Replacing residues in a minibinder against a ParA family protein

The binder covers a stretch of helices, strands and loops on its target, a bacterial ParA family protein. Its 63 residues include a strand that pairs with one of the target's, backbone to backbone. All structures and binding effects here come from computer models, and none is measured.

Target sequence: MARIISVFNNKGGVGKSTICWNLGHALGAQDKKVLLVDFDPQCNLSIAVLGEEGFVKNLPQANQPYGTTIRSFLQRFLQNTGGEEVFLHKGRHTSTNVDLVAGDFWLNVYADSLNVGNDLLAGTGLSRYVALRRLVAKAEERAGYKYDFVLVDLPPSFGALVRASFYSSDYYIVPCTSDNFSVYCVGLIGQMVPAFVNDWRLQLWIATPTVVK

Starting binder: MRSPIRAARIRVSPVKEIDDRFKTVEGTLRMFDVDGKVEELSFLLIFPADDPPPDRFLALLSS

The predicted pose of the binder on its target:
């Protein structure tokens, strides 16, 4: 099973997307299968990996109404209409063992839907917190192989996208520039992660007491 | 980093317990771009203290 790793820091300018991209490349160079997921509405990881022109080609077109970014999966997932699609991209100067699910400015709309759909009653909010796990499963189906690692590049604020990623993550990577800052970031995440996990478990017991799909 | 990376190497520290709820590993990613410049980024890898050590993951990072 792939290990999902959130890459997060609440301080901008600390190399978050650079670490995400280059850690993925280094793991790929060691023959590991890596999925990069751009979960930041600013799309910095995607623009770095694909270039500006390469990224723009993934925006909506007549034959692809949601484009070939993460939107193609998440929007159909929200609509619960089936036909969710995951598109995988390769970057220049990046190991061929690394795939990218490109970001989309539409992730701001997705984040808003997560805030509205935080209903603890059955059938409305819980599926949105498992979306990343389902995205990875669909990506493996599209790729024809399993990933060893999934690196999720996150926006720098503690919003709905960060919470959703933390619920799905096995590990967390926090870019650092100094010792004191590192201790602060560990303390902050230590306060946040148990609260998110406890909310998740409560929602599971109310909506589906046996299995999360 | 302004240029594409040509090569990257990862080094990790021994596991540390900083907090009752979490363990950390300090990591260093050394990057060599196409222009020959070397940059180094530091990070913390964080995982729950009550989980078994992620030995397979740490071994992958250090190999």
């Amino acid at each position: 099973m792939a290990r999902i790793i959130s890459v997060f820091n609440n301080k901008g300018g600390v190399g978050k997307s650079t670490i995400c991209w280059n850690l993925g490349h280094a793991l790929g160079a060691q023959d590991k299968k890596v999925l990069l997921v751009d979960f930041d509405p600013q799309c910095n990881l995607s623009i770095a990996v694909l270039g500006e022109e390469g990224f723009v080609k993934n925006l909506p077109q007549a034959n692809q109404p949601y484009g070939t970014t993460i939107r193609s999966f998440l929007q159909r997932f929200l609509q619960n209409t089936g036909g969710e699609e995951v598109f995988l991209h390769k970057g220049r100067h990046t190991s061929t063992n690394v795939d990218l699910v490109a970001g989309d400015f539409w992730l701001n709309v997705y984040a808003d839907s997560l805030n509205v759909g935080n209903d603890l009653l059955a059938g409305t909010g819980l599926s949105r917190y498992v979306a990343l796990r389902r995205l990875v499963a669909k990506a493996e189906e599209r790729a024809g192989y399993k990933y060893d690692f999934v690196l999720v590049d996150l926006p720098p604020s503690f919003g709905a996208l960060v919470r959703a990623s933390f619920y799905s993550s096995d590990y967390y990577i926090v870019p650092c520039t100094s010792d004191n800052f590192s201790v602060y970031c560990v303390g902050l995440i230590g306060q946040m992660v148990p609260a998110f996990v406890n909310d998740w478990r409560l929602q599971l017991w109310i909506a589906t007491p046996t299995v999360v799909k | 980093m302004r240029s594409p990376i040509r090569a990257a190497r990862i080094r990790v520290s021994p596991v540390k317990e900083i907090d009752d709820r979490f363990k950390t590993v300090e990591g260093t990613l050394r990057m060599f771009d196409v222009d020959g410049k070397v940059e180094e980024l530091s990070f913390l890898l964080i995982f729950p203290a009550d989980d078994p050590p992620p030995d397979r993951f740490l071994a992958l990072l250090s190999s």

Each step makes one or more replacements in the binder and compares the variant with the running best, initially the starting design.

Step 1. Consider R21Q with S63R. The binder's Arg21 hydrogen-bonds to the backbone of target Gly190, and its Ser63 to target Gln30. Predicted affinity is neither raised nor lowered, so the starting design stays. Gln21 only grazes target Pro194, and Arg63 grazes Gln30, suggesting that the original bonds contribute little here.

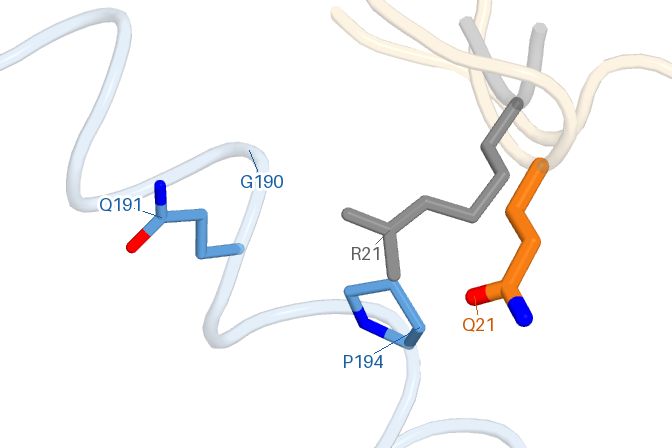
R21Q beside target Gly190, Gln191 and Pro194, with the old side chain gray, the new one orange and target residues blue. Throughout, dashed lines are the polar contacts of just the one model drawn; only those that persist from model to model count as bonds in the text.

Step 2. L41P alters a strand leucine that rests on target Thr18 and Ile19. The binder is predicted to bind as before, and the replacement is set aside. Proline keeps the Ile19 contact, while the binder's N-terminus gains contacts that may offset the loss of Thr18.

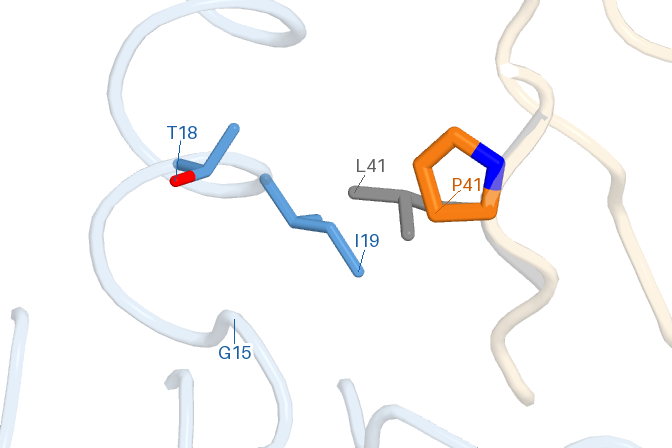
L41P with target Gly15, Thr18 and Ile19.

Step 3. P48R replaces a proline at the end of the pairing strand, scarcely in reach of target Asp170. The variant's computed affinity is higher, and it becomes the running best. Arg48 hydrogen-bonds to target Tyr172 and the backbone of target Ser169. A long hydrogen-bond donor probably reaches partners that proline cannot.

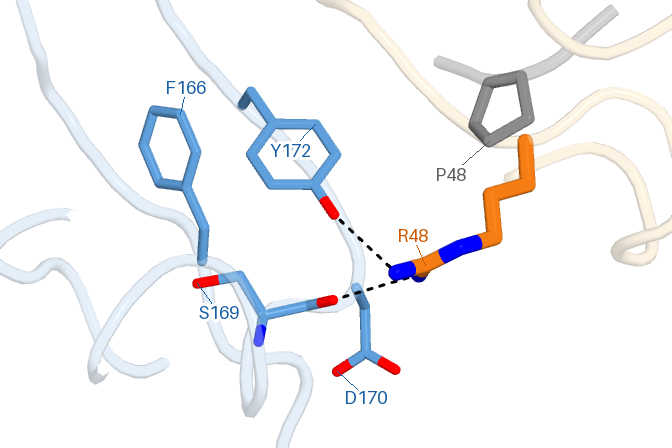
P48R with target Phe166, Ser169, Asp170 and Tyr172.

Step 4. Next come M1S and P54I. The binder's Met1 has no lasting contact, and its helical Pro54 lies against target Tyr171. The pair seems to help binding in the model, and both are kept. Ser1 brushes target Arg92, Ile54 stays on Tyr171, and the binder's Asp51 now packs against that tyrosine and hydrogen-bonds to it. A better fit around the ring is plausible, though neither replacement can be credited alone.

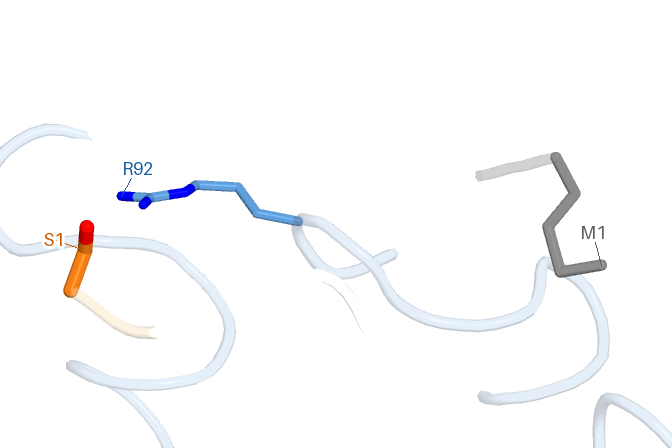
M1S near target Arg92, with the old binder laid onto the new pose.

Step 5. The change is T24V, F57H and L60M. The binder's Thr24 grazes target Val186. In its helix, Phe57 sits among target Arg3, Ile5, Phe149 and Tyr171, and Leu60 against target Lys32, Asp148 and Phe149. The predicted hold is far looser, and the variant is dropped. Val24 and His57 make no steady contact, and Met60 merely skims target Gln30. The helix seems to lose its hydrophobic footing, which the smaller, more polar histidine may explain in part.

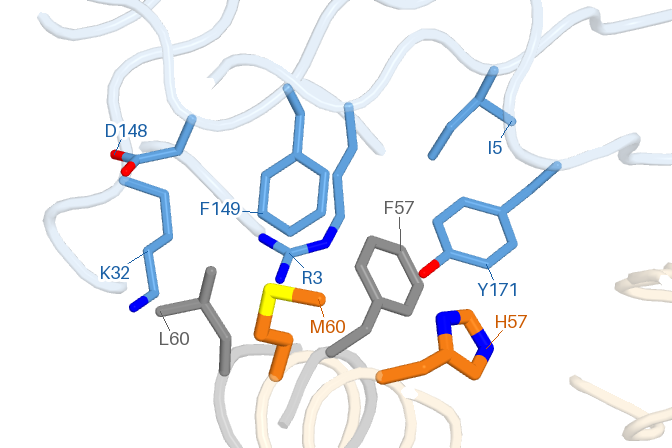
F57H and L60M with target Arg3, Ile5, Lys32, Asp148, Phe149 and Tyr171.

Step 6. S63N replaces the terminal serine, here hydrogen-bonded to target Lys32. The variant is predicted to engage the target less strongly than the running best and is discarded. Asn63 only brushes target Gln30. The lost bond may matter in this particular design, although an exposed chain end offers weak evidence.

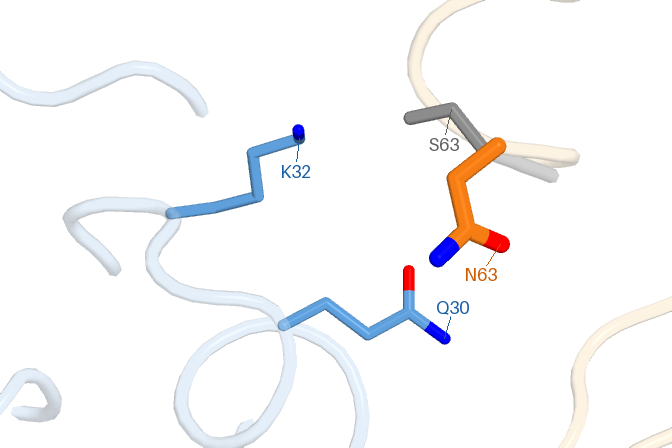
S63N with target Gln30 and Lys32.

Step 7. Consider L41T, F57Y and L61F together. The binder's Leu41 touches target Thr18 and Ile19, Phe57 occupies its site by target Ile5, Phe149 and Tyr171, and Leu61 meets target Leu27 and Phe149. Computed affinity is about level, so none is kept. Thr41 retains Ile19, Tyr57 preserves the phenylalanine's contacts, and Phe61 also reaches target Leu23. The patch under the helix apparently accommodates these aromatic rings.

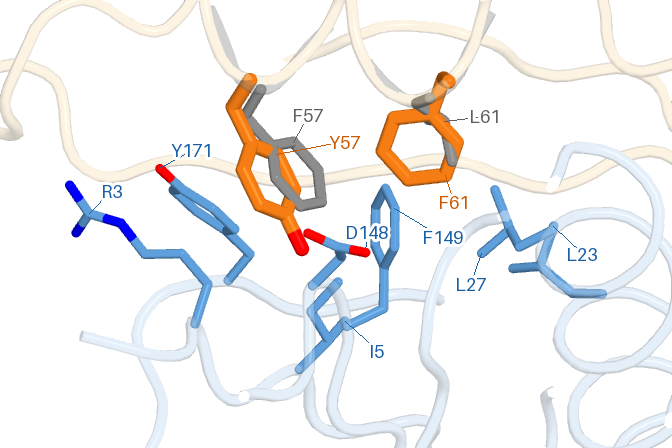
F57Y and L61F with target Arg3, Ile5, Leu23, Leu27, Asp148, Phe149 and Tyr171.

Step 8. This step combines S42A, L44K and L61R. The binder's Ser42 and Leu44 form backbone bonds with target Cys176 and Val174, respectively, and Leu44 also touches target Ser182. Leu61 lies on target Leu27 and Phe149. The binder is predicted to bind far less readily, and all are rejected. The model cannot place it reliably on the target. Putting charges where leucines pack is a likely cause, but the individual effects are unresolved.

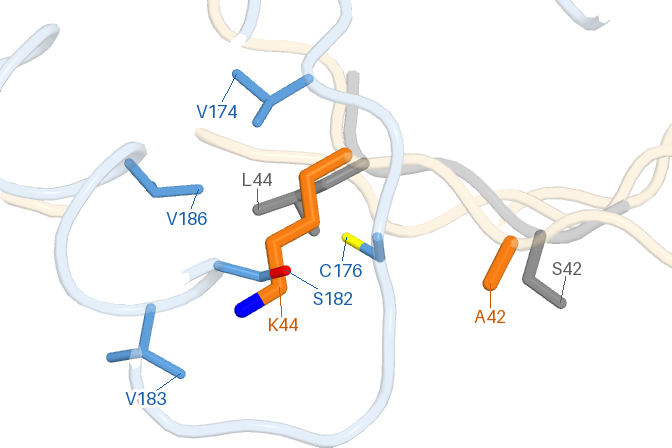
L44K and S42A with target Val174, Cys176, Ser182, Val183 and Val186.

Step 9. F43R replaces a phenylalanine on the pairing strand, nestled among target Ile19, Leu23 and Ile173. The variant's expected affinity is much lower, and the running best stands. No dependable bound arrangement emerges. This lone replacement suggests that the aliphatic pocket needs a nonpolar occupant, since it offers nothing to compensate for burying a charge.

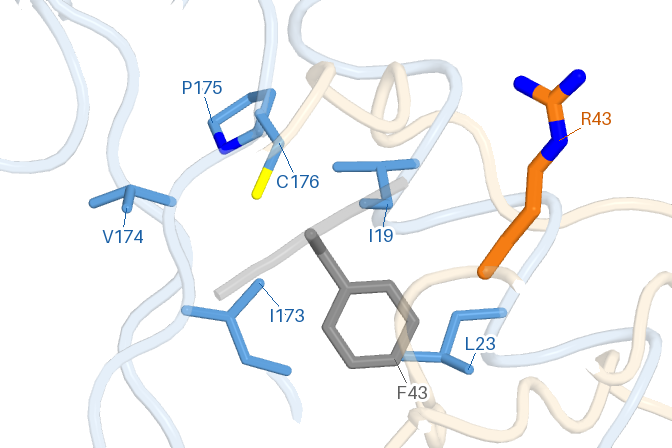
F43R, laid onto the earlier design's pose, with target Ile19, Leu23, Ile173, Val174, Pro175 and Cys176.

Step 10. P53R alters a loop proline that leans on target Arg3. It seems to help binding in the model and is carried forward. Arg53 packs against Arg3 despite their like charges, forms a backbone hydrogen bond with it, bonds to the backbone of target Met1 and makes a salt bridge with target Asp170. The benefit may come from a longer side chain, or from freeing the loop of proline, rather than from charge.

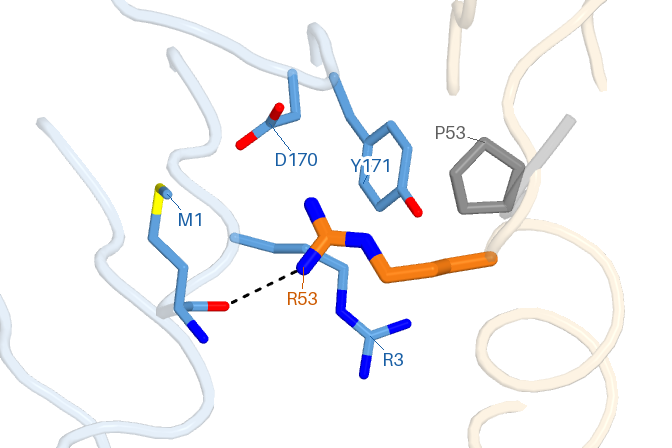
P53R with target Met1, Arg3, Asp170 and Tyr171.

Step 11. The change is I5K, A8I and R56E. The binder's Ile5 grazes target Asn22 and His93, Ala8 grazes target Asn22 and Ala26, and Arg56 has no regular partner. The predicted hold is tighter, and all are adopted. Lys5 and Glu56 make no steady contact, whereas Ile8 settles onto target Asn22, His25 and Ala26. Elsewhere, the binder's Glu26, Ser42 and Leu44 gain target Phe181. Fuller coverage of the target helix by isoleucine could contribute, but it is not tested separately.

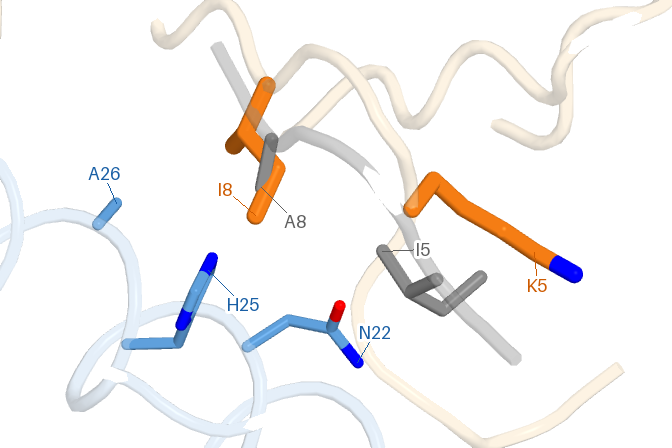
A8I and I5K with target Asn22, His25 and Ala26.

Step 12. I18V, L41F and R53E come together. The binder's Ile18 touches target Cys185 and Gly190, Leu41 touches target Thr18 and Ile19, and Arg53 engages target Met1 and Arg3. The variant is predicted to bind about as strongly as the running best, which stays. Val18 loses contact, Phe41 adds target Gly15, and Glu53 packs on Arg3 and forms a salt bridge with it. Gains and losses may cancel.

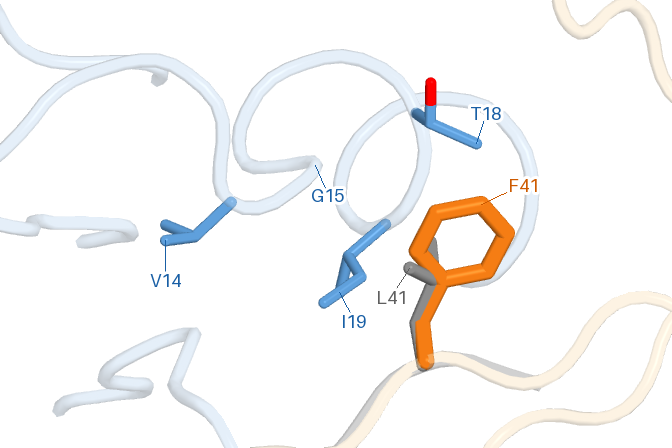
L41F with target Val14, Gly15, Thr18 and Ile19.

Step 13. Consider S3H, at a loop serine resting on target His93. Modelled affinity is essentially unchanged, and serine stays. His3 meets the same partner, so its extra bulk appears to add little.

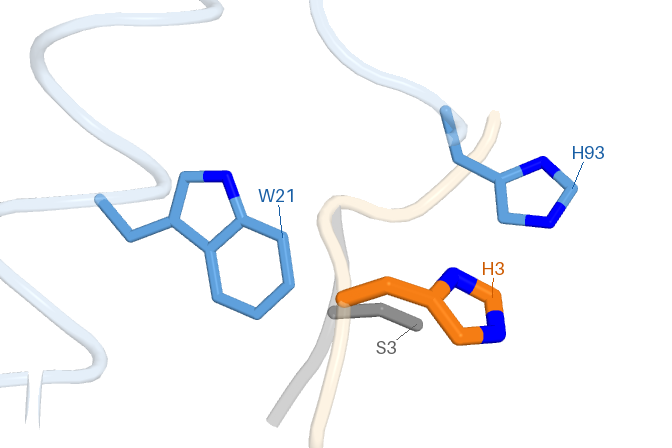
S3H with target Trp21 and His93.

Step 14. R53W replaces the arginine that lies along target Arg3 and bonds to the backbone of target Met1. The binder is expected to bind as before, and arginine is retained. Trp53 loses that bond but still packs on Arg3. With the glutamate variant, this suggests that position 53 needs no particular charge.

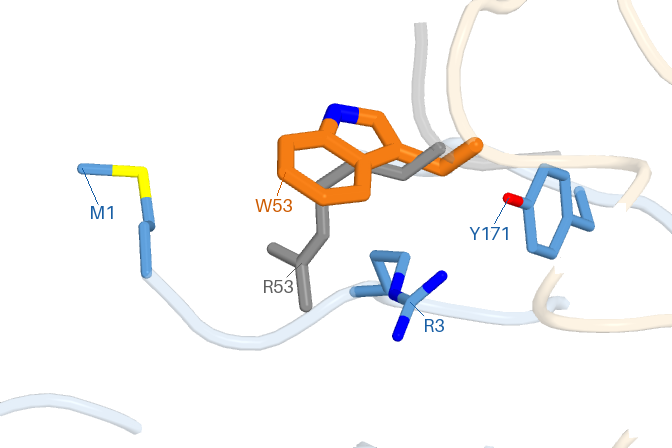
R53W with target Met1, Arg3 and Tyr171.

Step 15. D51R reverses the charge of a loop aspartate that packs against target Tyr171 and hydrogen-bonds to it. The variant's predicted affinity is lower, so it is dropped. Arg51 trades the tyrosine for a salt bridge with target Asp170. An exposed ion pair probably cannot make up for the short aspartate's fit against Tyr171.

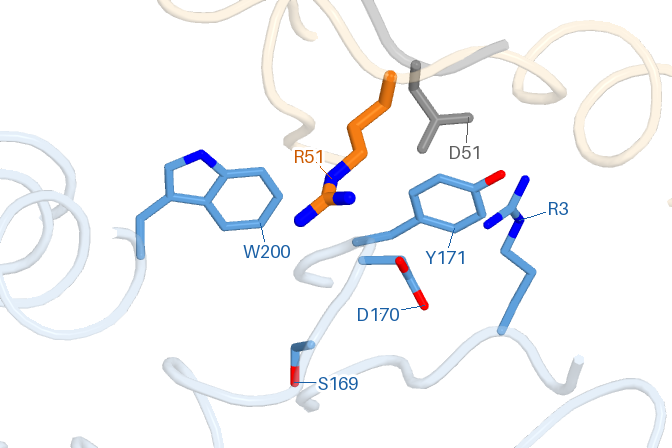
D51R with target Arg3, Ser169, Asp170, Tyr171 and Trp200.

Step 16. This step joins S3H, A7I and L41V. The binder's Ser3 touches target His93, Ala7 has no stable contact, and Leu41 rests on target Thr18 and Ile19. The set seems binding-neutral in the model and is not kept. His3 makes a backbone hydrogen bond to His93, Ile7 finds no partner, and Val41 holds only Ile19. Position 41 again appears tolerant.

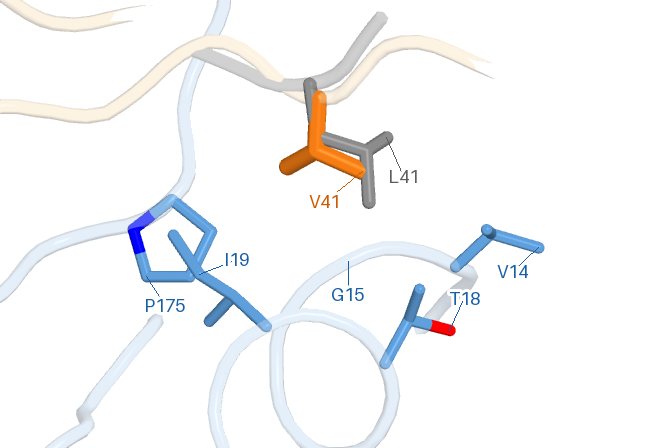
L41V with target Val14, Gly15, Thr18, Ile19 and Pro175.

Step 17. The change is S63N again, with the serine now hydrogen-bonded to target Gln30. The predicted hold is neither tighter nor looser, and serine remains. Asn63 skims Gln30 as it did in step 6. The differing outcomes may reflect the serine's different partners, but the contacts do not settle this.

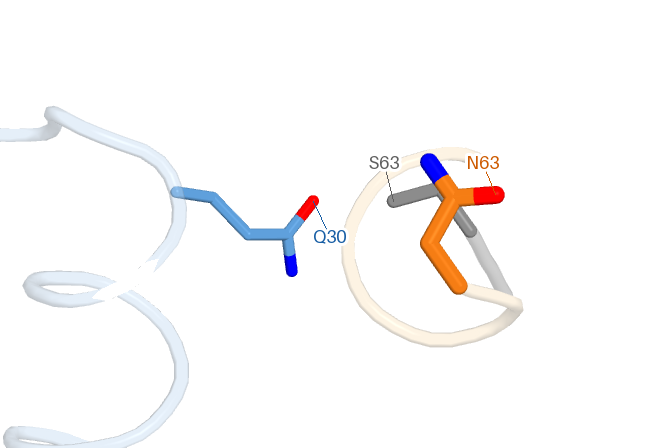
S63N with target Gln30.

The best design overall comes from step 11 and carries M1S, I5K, A8I, P48R, P53R, P54I and R56E. Its predicted binding is far better than the starting design's, and its interface is modelled with confidence.

Final binder: SRSPKRAIRIRVSPVKEIDDRFKTVEGTLRMFDVDGKVEELSFLLIFRADDPRIDEFLALLSS

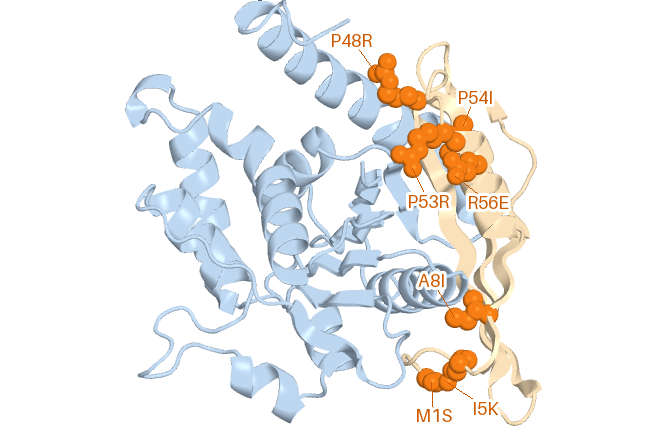
The final complex, with the target pale blue, the binder pale orange and side chains that differ from the start as orange spheres.

For this target, the predictions favor a strand whose positions 42, 44 and 46 pair with target Cys176, Val174 and Tyr172. The clearest side-chain preference is for nonpolar Phe43 against target Ile19 and Ile173. Grouped replacements also support hydrophobic residues at binder positions 44, 60 and 61, and phenylalanine or tyrosine at 57, by target Ile5, Phe149 and Tyr171.

Around this core, the predictions favor Asp51 against target Tyr171, arginine over proline at 48, and a long side chain at 53 along target Arg3. Ile8 and Ile54 belong to improved combinations, while positions 3 and 41 accept variation. The changes to avoid are those that bury a charge in the hydrophobic core, loosen the helix's packing, or give up the Asp51 contact with Tyr171 for a salt bridge.